# Fitting a minibinder to a DUF952 domain-containing protein

The surface that this minibinder covers on its target, a DUF952 domain-containing protein, is assembled from helices, strands and loops. It offers aromatic and aliphatic side chains to lean on, charged groups to pair with, and exposed backbone available for hydrogen bonds. All structures and binding effects described here come from prediction, not from measurement.

Target sequence: MAATSKTAFKILSADQWAEWQKTGTFAGASIDLTDGYIHLSTAQTAGETFEKYFAGQQNLVVVEVDLAQLGDAIKWEPSRGGALFPHVYGSIPSNAVLRSWDKVDSQLFETLLKDSA

Starting binder, 63 residues long: GPFLAPLSEKQMRNVIQHVRKGEAIDEAPAIKLDAMERARGSLSAGKRALLDELMREIEKARR

A model of the two together, with the target as the first chain:
């Protein structure tokens, strides 16, 4: 799915997820704050980034966000190369979270990709 | 609209340190690194060297 989807994903540390649950909202990781918006991923992009950059990492959590809950704050914007990526201009409330996983491996992302296709 | 700005060299060094500590990096750095690799020919020599170092550190972490 190239342009848009109903949900998007965030790969987080367990500490980041715990803080989100504690406060009820996620304001972004350090680069999100620097950029002024929260970066999310499609199932495909999340799987690719996991394989390239997260393999061997411990204490990962994947969070699925219902984009309909974000209204005007969600925007699909081009990256270099033209593909659209989901960006959140604002915080993400915990009630926008559909599902989370703390046993993150390659098979999870295969399942998420199949479900989004 | 906003572009996916590349990581600075300082940001790349910070990512390398997270990987060395076994800490997860966030999606924004990962997406930016992927975009930089796809446009590798337009990177400065310094950023190419840091990208190579980062990929070596990730491979070490896989073991």
């Amino acid at each position: 799915m190239a342009a848009t989807s109903k949900t998007a994903f965030k790969i987080l540390s367990a500490d980041q997820w715990a803080e989100w649950q504690k406060t009820g909202t996620f304001a972004g990781a350090s680069i999100d704050l620097t950029d002024g918006y929260i970066h999310l991923s499609t199932a495909q992009t999340a799987g690719e980034t996991f394989e390239k950059y997260f393999a061997g990492q411990q204490n990962l959590v994947v969070v699925e966000v219902d984009l309909a809950q974000l209204g005007d704050a969600i925007k699909w914007e081009p990256s270099r190369g033209g593909a659209l990526f989901p960006h959140v201009y604002g915080s993400i409330p915990s009630n926008a979270v559909l599902r989370s996983w703390d046993k993150v491996d390659s098979q999870l992302f295969e399942t998420l990709l199949k479900d989004s296709a | 609209g906003p572009f996916l700005a590349p990581l600075s060299e300082k940001q790349m060094r910070n990512v390398i340190q997270h990987v060395r500590k076994g800490e997860a990096i966030d999606e924004a750095p990962a997406i930016k690194l992927d975009a930089m690799e796809r446009a590798r020919g337009s990177l400065s020599a310094g950023k190419r060297a840091l990208l190579d170092e980062l990929m070596r550190e990730i491979e070490k972490a896989r073991r």

Each step adds mutations to the template, meaning the best design so far. Target residues are always labelled as such, and all others belong to the binder.

## Helix 2 and the loop leading into it

E27Q+K32H likely disfavors complex formation, according to the prediction. In the template, E27 lies against target K10 and I11 and hydrogen-bonds to the latter's backbone, while K32 touches target I31 and forms a salt bridge with target D35. The variant cannot be placed reliably. A shorter, mostly neutral histidine may forfeit the salt bridge, but this step does not separate the mutations.

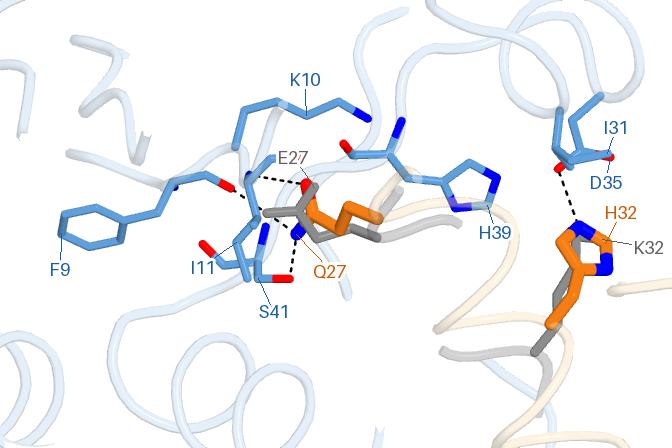
E27Q+K32H, with old side chains in gray, new ones in orange, and target residues including K10, I11, I31 and D35 in blue. Each close-up shows one of several predicted models, with close polar atoms joined by dashes; the text goes by what most predictions agree on, which may be fewer bonds.

When V19F+D26I is introduced into the template, predicted binding is greatly weakened. V19 in helix 1 has no lasting target contact, and loop residue D26 rests on target A29. No dependable arrangement emerges for the variant, so the cause could be an altered loop, a crowded helix 1 or both.

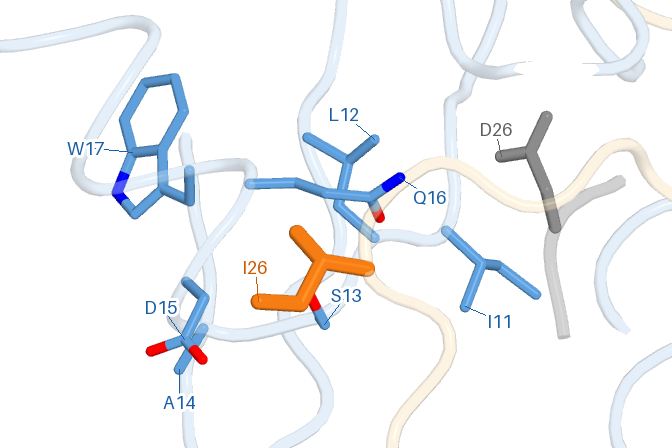
D26I overlaid on the template's pose, near target I11, S13 and Q16.

The thing to know about E23D+D26V is that it sharply weakens the modelled interaction. E23 only grazes target Q57 beforehand, and the new contacts are uncertain. Aspartate 26 again gives way to a branched hydrophobic residue, which hints that it helps shape the turn into helix 2.

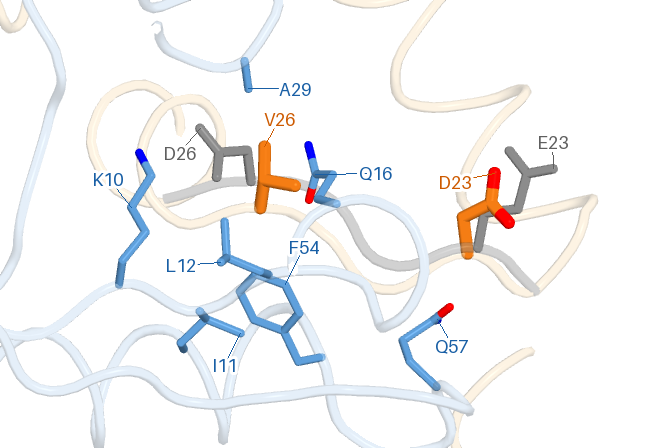
E23D+D26V overlaid on the template's pose, with target Q16, A29, F54 and Q57.

A28L+A39L is predicted to strongly disfavor complex formation. A28 nestles against target I31 and H39, whereas A39 hardly reaches target R80. Leucine may be too large for position 28, although without a trustworthy model of the complex neither mutation can be singled out.

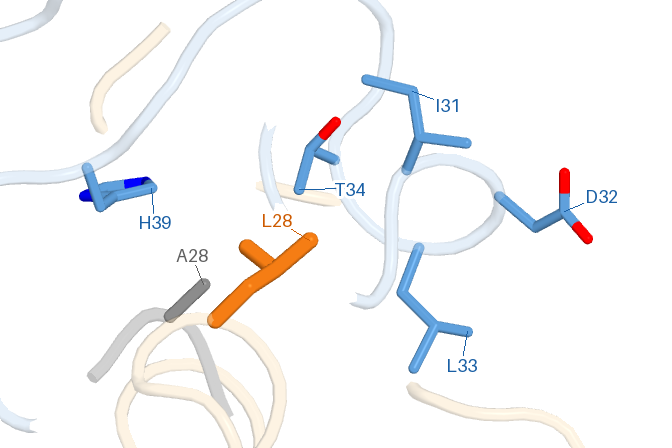
A28L beside target I31, D32 and H39.

## The N-terminal loop and the central contacts

With P2A+L33V in the template, computed binding is essentially unchanged. A2 keeps proline's contact with target Y37, and its backbone gains hydrogen bonds to target E77 and Y89. V33 leans on target Y53 as leucine does. Nearby, the backbone of L4 pairs with that of target P78, yet the added bonds bring no clear benefit, and the starting design remains the template.

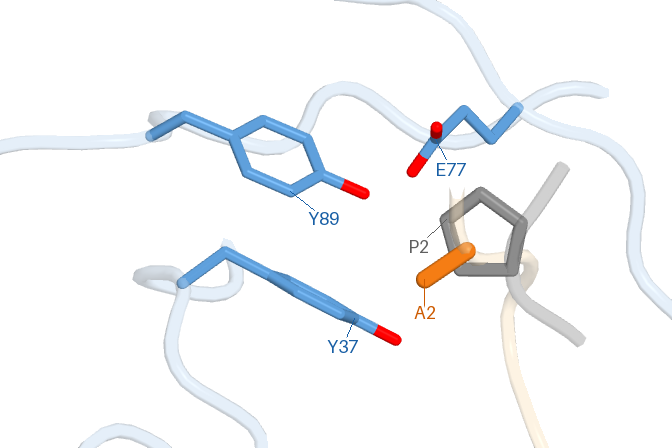
P2A with target Y37, E77 and Y89.

D26P+L33V greatly weakens the predicted interaction. The template's contacts with target A29 and Y53 cannot be followed into the variant, whose position is unresolved. Since L33V is tolerated alongside P2A, suspicion falls on the proline, which removes the carboxylate and constrains the backbone.

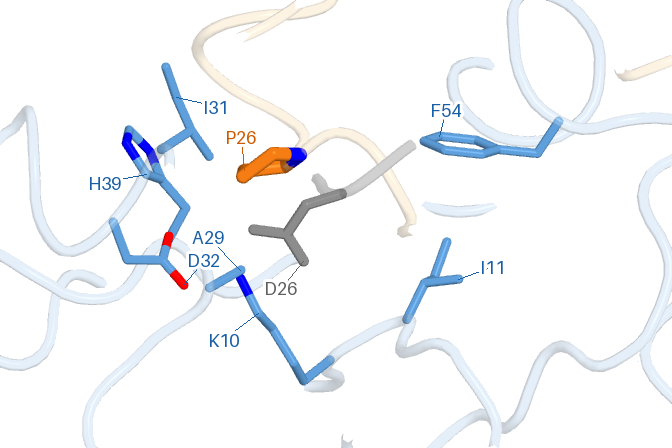
D26P near target A29, I31 and D32.

G1S+F3W is expected to favor complex formation, and the pair enters the template. Position 1 makes no persistent contact as either glycine or serine. F3 bonds through its backbone to target Y37, while W3 instead lies against target R80. An indole ring suits the flat, charged end of arginine, which may explain the gain, though a contribution from S1 remains possible.

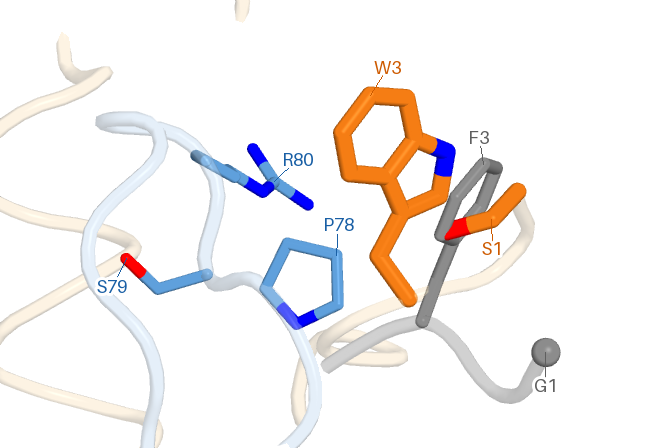
G1S+F3W beside target P78, S79 and R80.

## Along the binder's helices

When V15L+E27H is introduced, modelled binding is much weaker. V15 has no steady partner on the target, but E27 fits against target K10 and I11, bonding to the I11 backbone and, in this template, to target S41. The variant has no reliable placement. Perhaps a rigid imidazole cannot reproduce those bonds, or the larger leucine disturbs the binder's fold.

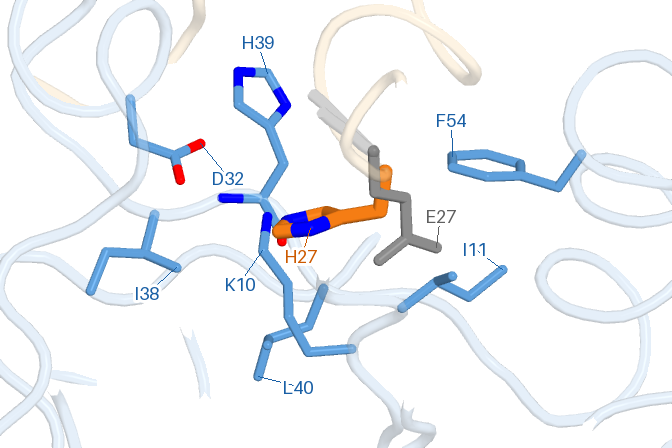
E27H overlaid on the template's pose, among target K10, I11, H39 and F54.

The point about E37R+A39L is that it severely weakens the predicted interaction. E37 and A39 merely brush target K52 and R80, respectively, and the variant's contacts are unknown, so the structure explains little. Arginine could repel the target lysine, and A39L is also shared with an earlier large loss.

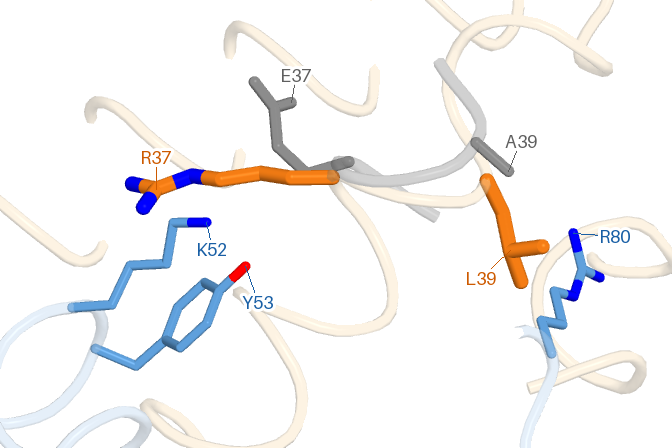
E37R+A39L overlaid on the template's pose, with target K52, Y53 and R80.

E27Q+A61V likely favors complex formation, the prediction indicates, and both mutations are carried forward. Q27 retains the glutamate's contacts and adds a hydrogen bond to the backbone of target F9. An amide can donate as well as accept hydrogen bonds, which suits exposed strand backbone. In helix 3, V61 reaches target G56, where alanine has no stable contact. Either change could supply the gain, and the result suggests that K32H is the liability in the first step.

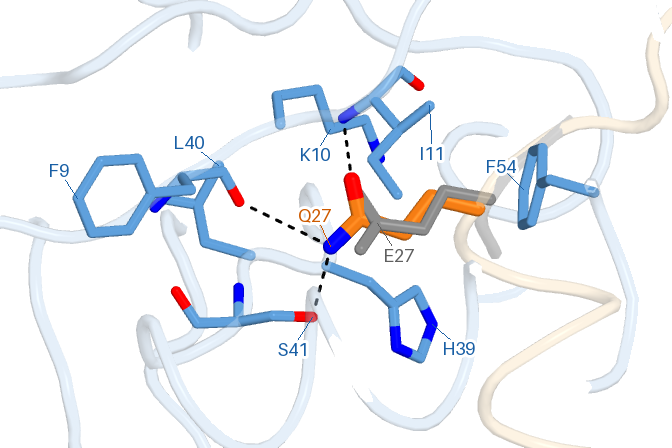
E27Q among target F9, K10, I11 and S41.

Once A30S+L33V is added, expected binding drops steeply. A30 sits against target T49, Y53 and F54, while L33 both touches target Y53 and bonds to it through the backbone. No convincing complex is obtained for the variant. A serine hydroxyl may be costly to bury beside these aromatic rings, and valine is also less suited to a helix than leucine.

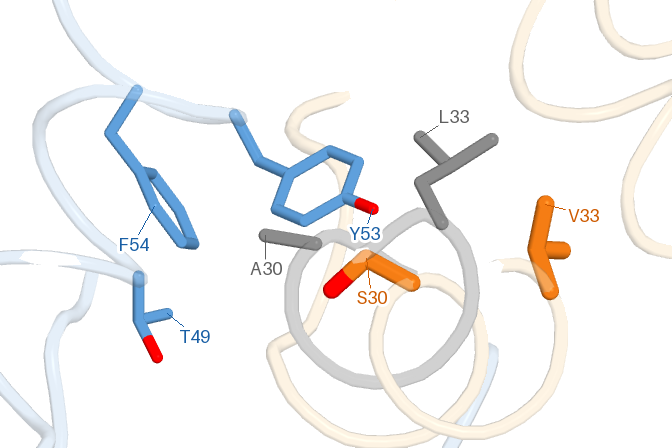
A30S+L33V facing target T49, Y53 and F54.

## The patch around target Y37 and S79

The thing to know about L4D is that it strengthens the predicted interaction, so it joins the template. L4 rests on target S79, whereas D4 hydrogen-bonds through its backbone to target Y37. Farther away, the E23 backbone gains a bond to target Q57. This lone mutation earns the credit, but because the new bonds involve backbone, aspartate may act by changing how the loop settles.

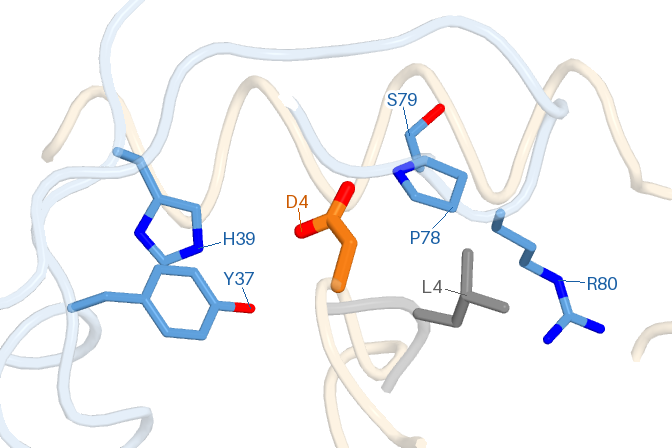
L4D with target Y37, S79 and R80.

D4W is computed to strongly disfavor complex formation. The bond to target Y37 disappears, and tryptophan only skims that residue and target R80. The backbone bonds from E23 and A24 to target Q57 are lost too. With aspartate ahead of both leucine and tryptophan, this position seems to prefer a small polar side chain.

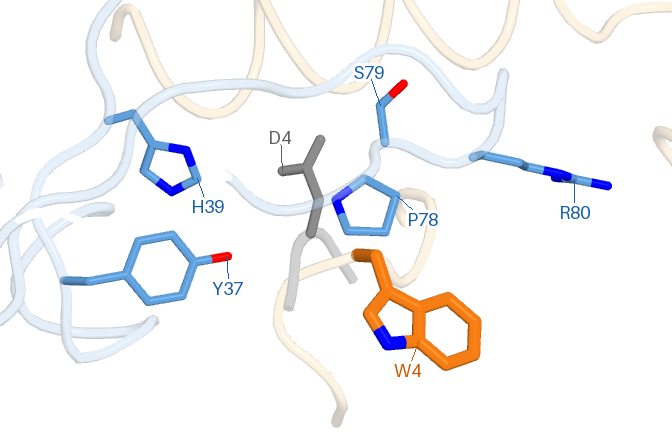
D4W near target Y37, P78 and R80.

## Helix 2 against target F85

When D26T+I31N goes into the template, predicted binding is greatly weakened. Here D26 has only glancing contacts with target Q16, A29, S30 and F54, while binder I31 presses on target F85. The variant cannot be positioned with confidence. Asparagine would be a poor match for that ring, and threonine may lack whatever aspartate provides at the entrance to the helix.

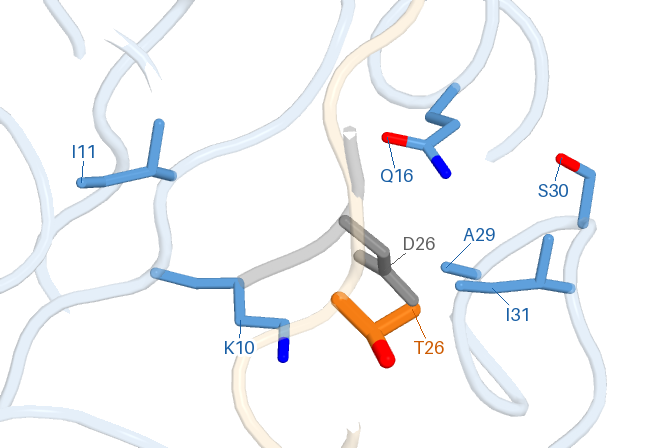
D26T near target Q16, A29 and S30.

I31A+L43A also weakens the modelled interaction by a wide margin, leaving the bound arrangement uncertain. Alanine probably cannot fill the space that isoleucine occupies against target F85. Loop residue L43 has no regular target contact, but it could support the binder's own fold.

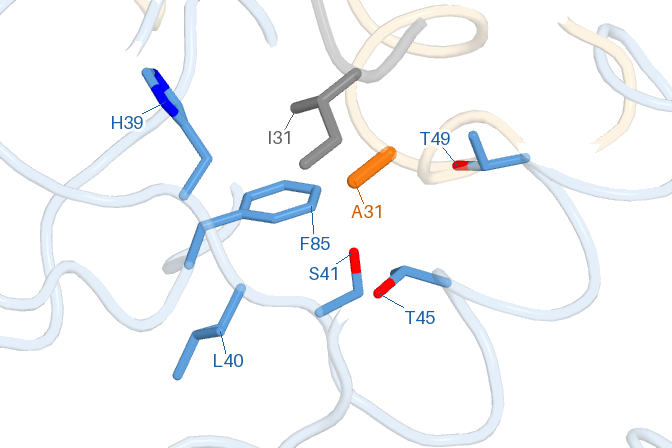
I31A overlaid on the template's pose, with target H39, T49 and F85.

## The edges of the interface

W3H+M55W is predicted to disfavor complex formation. W3 now touches target P78 and bonds through its backbone to target Y37. H3 keeps that bond, lies against target Y37, E77 and Y89, and hydrogen-bonds to the last of these. W55 settles onto target Y53, which methionine scarcely reaches. However, I25 and A30 both lose target F54, and E23 loses its bond to target Q57. The local gains may come at the expense of the central fit.

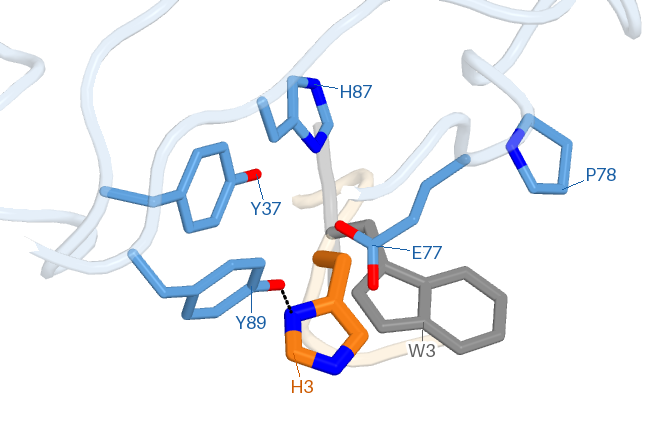
W3H with target Y37, E77, P78 and Y89.

When W3F+A24P is introduced, computed binding is improved, and both mutations are kept. F3 preserves the contacts with target Y37 and P78 and also reaches target E77. P24 rests on target S13, and the backbone bond to target Q57 passes from position 24 to I25. Proline may hold the loop in a useful shape, though its effect is not isolated from the return to phenylalanine.

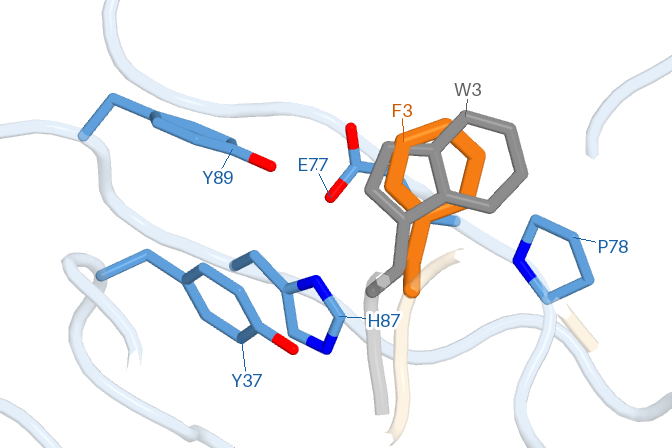
W3F beside target Y37, E77 and P78.

## The whole interface

The best design carries G1S+L4D+A24P+E27Q+A61V, with position 3 back at its original phenylalanine. It is predicted to bind far better than the start, and its interface is modelled with confidence.

Final sequence: SPFDAPLSEKQMRNVIQHVRKGEPIDQAPAIKLDAMERARGSLSAGKRALLDELMREIEKVRR

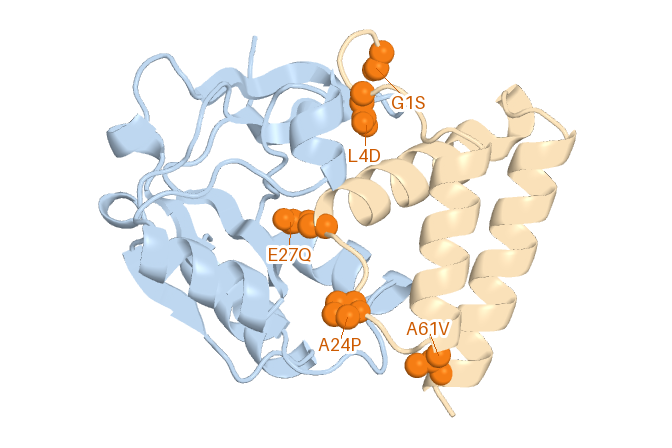
The final complex, with the target in pale blue, the binder in pale orange and side chains that differ from the start as orange spheres.

The predictions favor an interface centered on helix 2. It has an amide at 27 for the backbone of target F9 and I11, small alanines at 28 and 30, a sizeable hydrophobic residue at 31 for target F85, and leucine at 33 against target Y53. Around these, K32, D34 and R38 form salt bridges with target D35, K52 and E48, respectively, although positions 34 and 38 are never varied.

At the edges, the favored design has an aromatic residue at 3, aspartate at 4, proline at 24 and valine at 61, with I25 lying on target Y53 and F54. Of these choices, only D4 is tested alone.

The predictions argue against bulk at position 4 and against new edge contacts that cost the packing on target F54. Paired mutations also suggest keeping D26 despite its light contacts, and avoiding histidine at 27 or 32, leucine at 28 or 39, serine at 30, arginine at 37, and a small or polar residue at 31.